The starting design was a 69-residue helical minibinder that laid its second helix across the β-strands of a single-stranded DNA-binding protein from Rothia. Every structure and effect on binding described here was a computed estimate, plausible but never measured.

Target sequence: MGNLADDPVLRYGPDGKAWVSGRIIENKKDRYDPITKTWVKNENKLVLSYKLSGALAEHFAQSAKKGQRWVITGDLVTREFEKDGVRRSMTEIIGTDAAASVMFGTTSFTRASSGHH

Starting binder: SDAERRALEEALEFAKDEEDLERAYLNFRDFYPDSPLTERFLEALSKSGGDFDLARQLLREALETFAAQ

At the centre, binder Leu26 rested against target Arg79, Phe81 and Met90, with a backbone hydrogen bond to Arg79. Acidic binder residues met basic target residues on either side: Asp17, Glu19 and Asp20 paired with Arg23, Glu18 with Lys83, Glu22 with Lys83 and Arg88, and Asp30 with Arg79. The binder's own Arg23 lay near the target's Arg23, while binder Phe31 covered target Gly13, Pro14 and Trp19. Each mutant was made from, and compared with, the best design so far, called the parent.

The first mutant combined Asp20Glu, Leu26Asp, Asp30Trp and Tyr32Val and was predicted to be severely damaging. No reliable binding pose emerged. Putting a carboxylate in place of the central leucine and removing the Asp30 salt bridge to target Arg79 were both plausible causes, but their effects could not be separated.

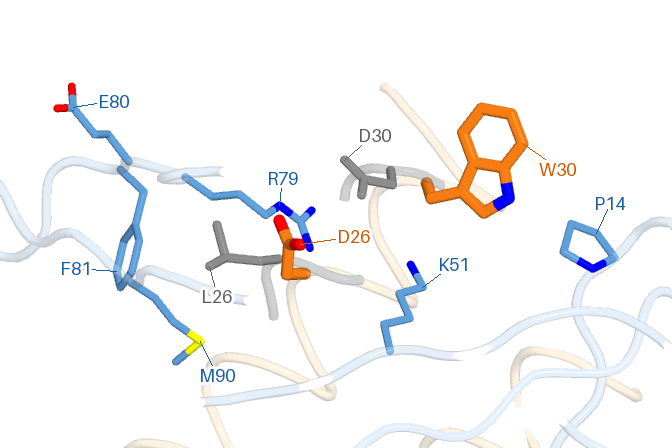
Asp30Trp and Leu26Asp are overlaid on the parent's pose, with old side chains gray, new ones orange and target residues, including Arg79, Phe81 and Met90, blue. Dashes in these pictures mark polar contacts in a single prediction; the text counts only contacts that most of the models share.

Leu26Arg alone was also predicted to be severely damaging. The binder could no longer be placed with confidence. Leucine had offered a compact nonpolar surface to target Phe81 and Met90, whereas arginine probably fitted that patch poorly and brought a positive charge beside target Arg79.

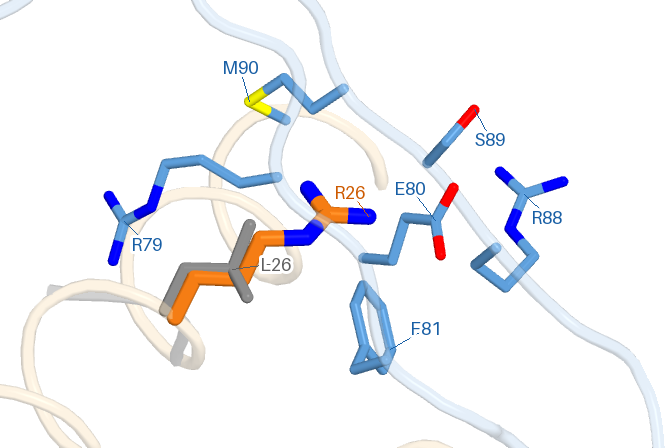
Leu26Arg is overlaid on the parent's pose among target Arg79, Phe81, Arg88 and Met90.

For Glu10Lys with Glu18Val, the prediction was again strongly damaging. The pose became uncertain. Valine could not keep the salt bridge to target Lys83, and lysine reversed a charge that had just grazed target Arg11, so either swap might have spoiled the match to this basic surface.

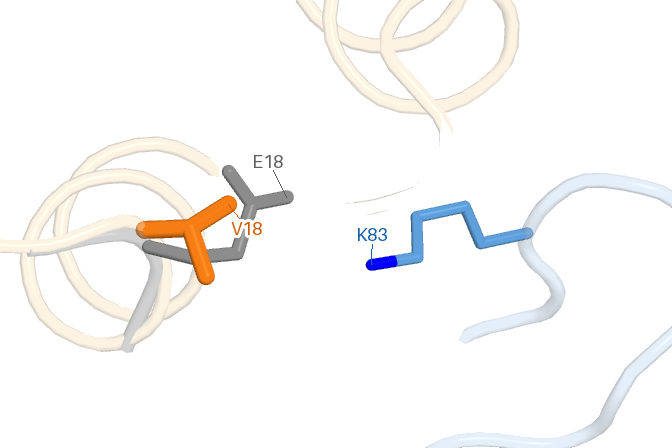
Glu18Val is superimposed on the parent's pose beside target Lys83.

Together, Glu10Asp, Lys16Tyr, Glu18Gln and Arg23Gly were predicted to be highly damaging, and gave no dependable pose. Glutamine lacked the charge that had paired with target Lys83. Glycine removed a side chain that had touched target Met90 and hydrogen-bonded to Ser49, and its flexibility may also have weakened the helix.

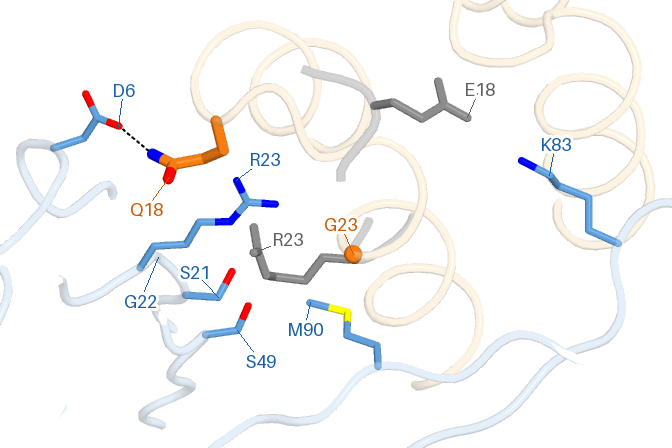
Arg23Gly and Glu18Gln are shown with target Arg23, Ser49, Lys83 and Met90.

Glu19His with Leu45Tyr was predicted to be damaging, though less drastically. In the parent, Glu19 had paired with target Arg23 and Leu45 had only brushed target Lys83. The missing charge was a reasonable suspect, but the mutant's placement was too doubtful to reveal new contacts.

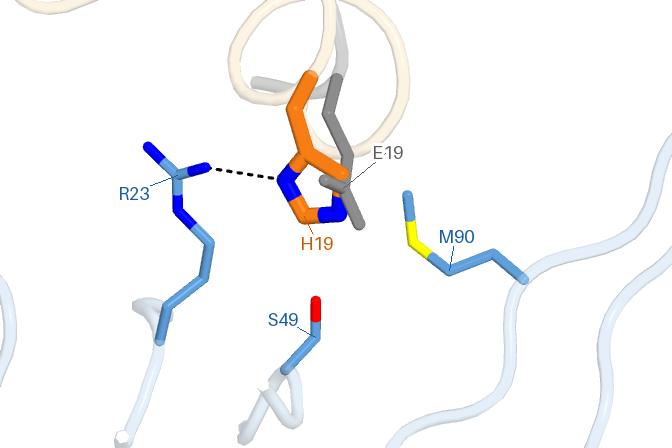
Glu19His appears beside target Arg23, Ser49 and Met90.

A mutant carrying Glu10Pro, Glu22Met, Leu26Met and Arg29Glu was predicted to be damaging. Met26 preserved the leucine's contacts, and Glu29 exchanged a hydrogen bond to the backbone of target Glu80 for a salt bridge with Arg79. Met22, however, offered only packing where glutamate had paired with target Lys83 and Arg88. Binder Phe14 and Lys16 also lost touch with target Val9 and Asp6, perhaps because proline disturbed the first helix.

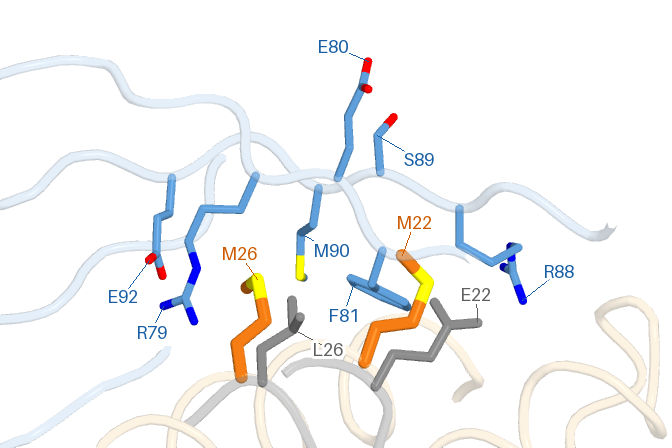
Leu26Met and Glu22Met are shown against target Arg79, Phe81, Arg88 and Met90.

The pair Glu18Tyr and Asp20Gln was predicted to be severely damaging. Neutral side chains replaced the partners of target Lys83 and Arg23, and no trustworthy pose remained. This parent apparently could not spare that much electrostatic attraction.

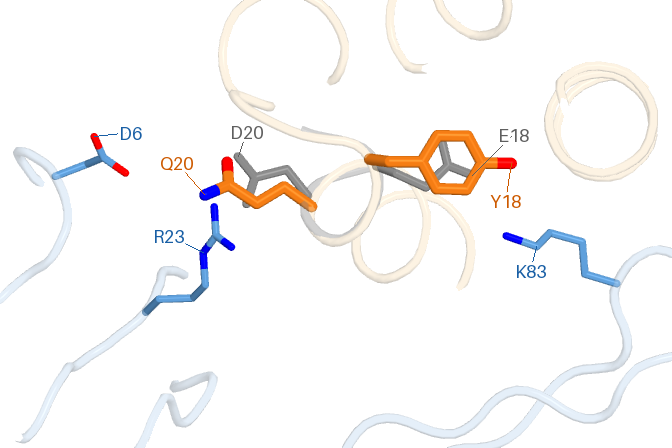
Glu18Tyr and Asp20Gln are overlaid on the parent's pose near target Asp6, Arg23 and Lys83.

Combining Asp20Ala with Glu22Tyr likewise gave a strongly damaging prediction and an unresolved pose. Alanine could not pair with target Arg23, and tyrosine put an uncharged ring where glutamate had bridged to target Lys83 and Arg88. Lost charge, added bulk or both could have been responsible.

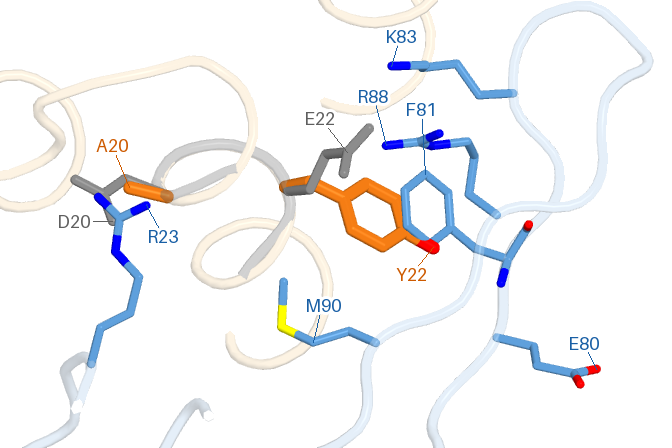
Glu22Tyr and Asp20Ala are superimposed on the parent's pose with target Arg23, Phe81, Lys83 and Arg88.

Asp17Thr was predicted to be tolerated, leaving the design essentially level with the parent. Threonine gave up the salt bridge to target Arg23, and neighbouring Lys16 lost its contact with target Asp6, while binder Glu22 and Arg23 gained packing against target Met90 and Ser49, respectively. This loop salt bridge therefore seemed dispensable, but the swap offered no gain and the starting design remained the parent.

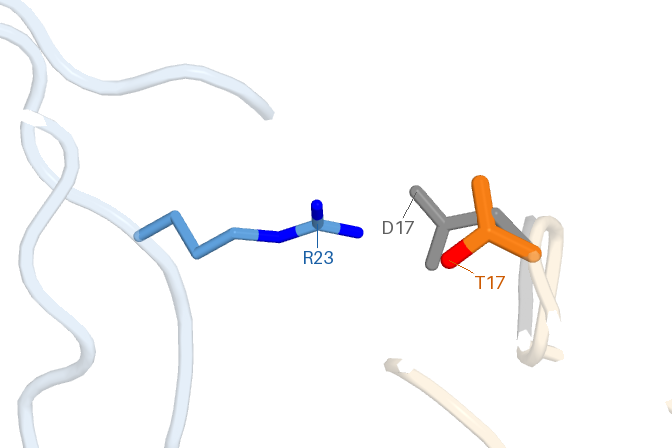
Asp17Thr is shown next to target Arg23.

Ala3Met with Arg23Met was predicted to be advantageous. Binder Arg23 had hydrogen-bonded to target Ser49 but held its positive charge close to target Arg23. Methionine gave up that bond and that charge, and settled against target Met90 and Glu92. Met3 meanwhile reached target Pro14, where alanine had made no lasting contact. Relief of repulsion was a likely explanation, although the added packing may have shared the credit. Both swaps were carried forward.

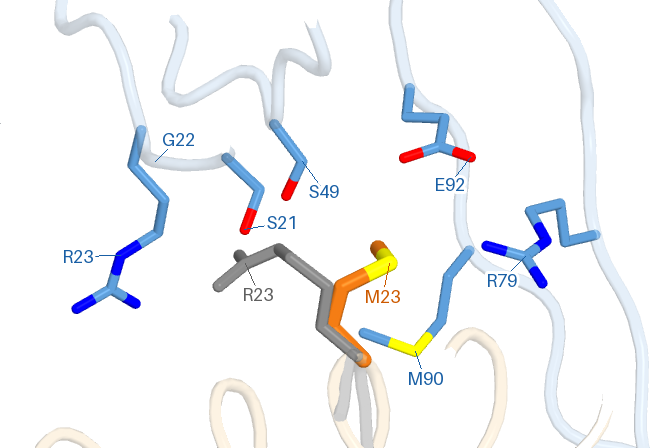
Arg23Met is shown among target Arg23, Ser49, Met90 and Glu92.

On this new parent, Asn27Asp was predicted to be advantageous too. Asparagine had leaned on target Trp19 and hydrogen-bonded to Lys51 and Arg79. Aspartate, nearly identical in size, turned those bonds into salt bridges, an attraction that presumably outweighed its closeness to the negative target Glu92. The swap was kept.

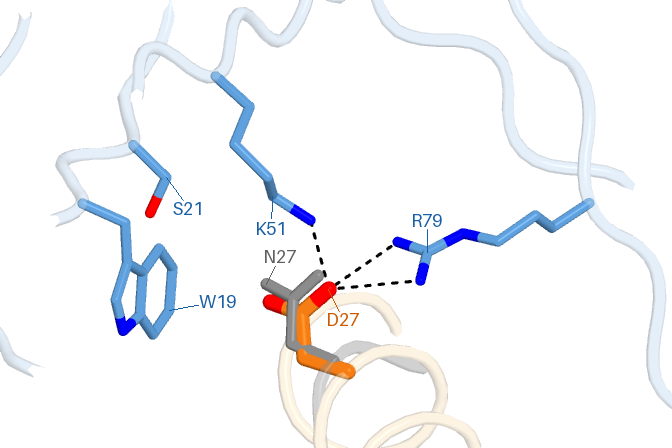
Asn27Asp appears with target Trp19, Ser21, Lys51 and Arg79.

A damaging effect was predicted for Glu22Ser with Leu26Met. Methionine again reproduced the leucine's contacts, and serine still touched target Phe81 and Met90, but the salt bridges to target Lys83 and Arg88 gave way to a hydrogen bond with Arg88. That loss was the more visible cause, though a poorer fit of methionine could not be excluded. The parent was retained.

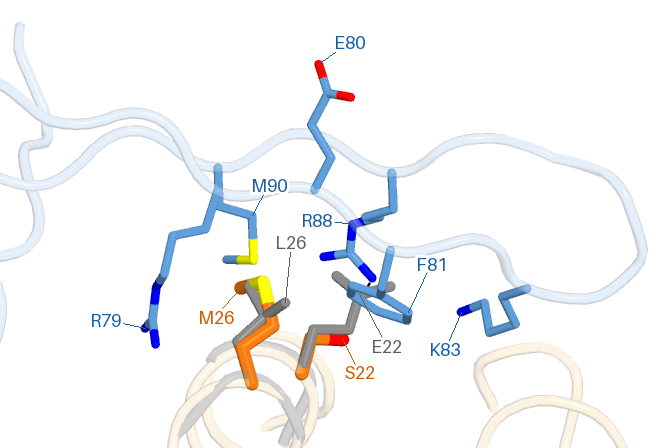
Leu26Met and Glu22Ser are shown with target Arg79, Phe81, Lys83, Arg88 and Met90.

Glu18Tyr and Asp20Gln, tried again on the current parent, were now predicted to be advantageous. In place of the former salt bridges, Tyr18 hydrogen-bonded to target Lys83 and Gln20 lay against target Arg23. These contacts alone did not explain the gain. The same pair had been severely damaging in the earlier prediction, so Met3, Met23 and Asp27 had changed its context, perhaps by anchoring the helix and making the binder negative enough to spare these acids. This mutant became the parent.

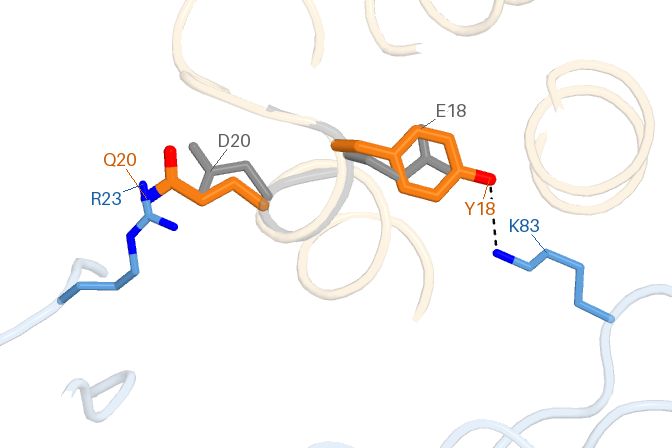
Glu18Tyr and Asp20Gln are shown beside target Lys83 and Arg23.

Asp17Glu, Glu22Arg, Arg29His and Leu45His were jointly predicted to be highly damaging, leaving no credible pose. Arginine at position 22 would have faced target Lys83 and Arg88 with a like charge, making it the leading suspect. The other swaps also put contacts at risk: Asp17 with target Arg23, Arg29 with the target Glu80 backbone, and Leu45 with target Phe81.

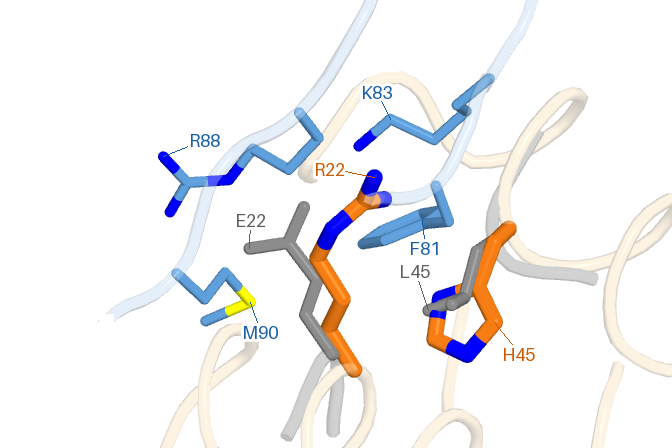
Glu22Arg and Leu45His are overlaid on the parent's pose near target Phe81, Lys83, Arg88 and Met90.

For Asp2Asn, Phe14Leu, Leu26Pro and Lys47Glu, the predicted effect was severely damaging. Positions 2 and 47 stayed off the target, and Leu14 and Pro26 kept their predecessors' partners. Binder Lys16 and Glu19 lost packing against target Asp6 and Met90, and binder Arg29 approached the like-charged target Arg79. These shifts hardly accounted for so large a penalty, which may instead have reflected proline disrupting the main binding helix. The parent was unchanged.

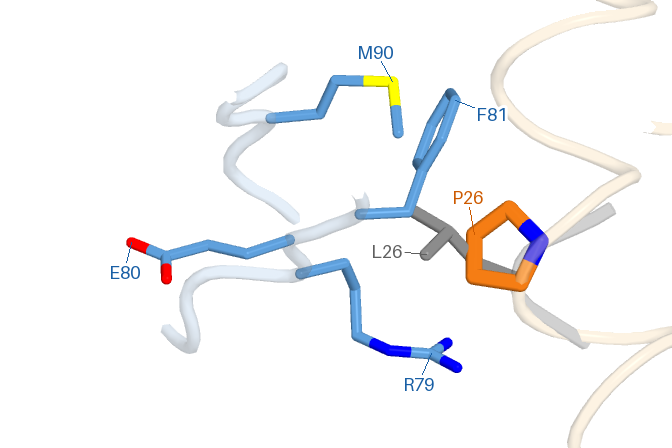
Leu26Pro is shown against target Arg79, Glu80, Phe81 and Met90.

The combination of Arg5Leu, Phe14Ile, Phe28His and Thr65Glu was predicted to be advantageous. Of the new residues, only Ile14 consistently touched the target, meeting Val9 and Arg11 as phenylalanine had. Nearby, target Arg11 gained a backbone hydrogen bond with binder Ala7 and a salt bridge with binder Glu10, while binder Gln20 gained a hydrogen bond to target Arg23. The smaller isoleucine may have let the first helix settle closer, but no swap was tested alone. All four were kept.

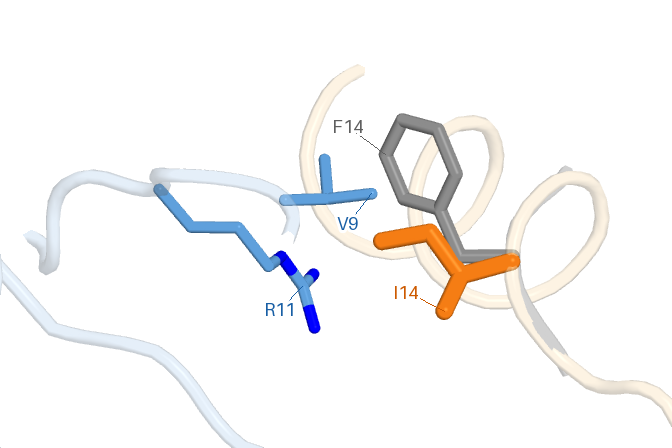
Phe14Ile appears beside target Val9 and Arg11.

This mutant was the best design overall, and was predicted to be far better than the start. It carried Ala3Met, Arg5Leu, Phe14Ile, Glu18Tyr, Asp20Gln, Arg23Met, Asn27Asp, Phe28His and Thr65Glu.

Final binder: SDMELRALEEALEIAKDYEQLEMAYLDHRDFYPDSPLTERFLEALSKSGGDFDLARQLLREALEEFAAQ

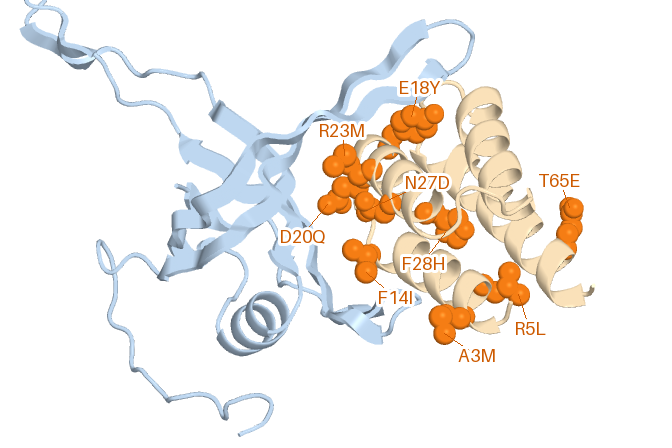
The final complex is shown with the target pale blue, the binder pale orange and side chains that differ from the start as orange spheres.

For this target, the predictions favored an unbroken helix with a nonpolar centre flanked by acids. At the centre, they preferred leucine at binder position 26, against target Arg79, Phe81 and Met90, alongside an uncharged methionine at 23. On the flanks, they favored glutamate at 22 for target Lys83 and Arg88, and aspartate at 27 for target Lys51 and Arg79, with Asp30 also engaging Arg79. Single swaps supported the choices at 26 and 27, whereas the case for 22 and 23 rested on combinations. Binder Tyr25, Phe31 and Tyr32 supplied aromatic packing, and Met3, Glu10 and Ile14 extended the interface along target Pro14, Arg11 and Val9.

The edge was more negotiable. Binder position 17 did not need its charge, and neutral, hydrogen-bonding side chains at 18 and 20 were favored, but only after Met3, Met23 and Asp27 were in place. The predictions argued against charge or proline at 26, losing the acid at 22, helix-weakening residues in the binding helix, and positive side chains facing the target's arginines and lysines.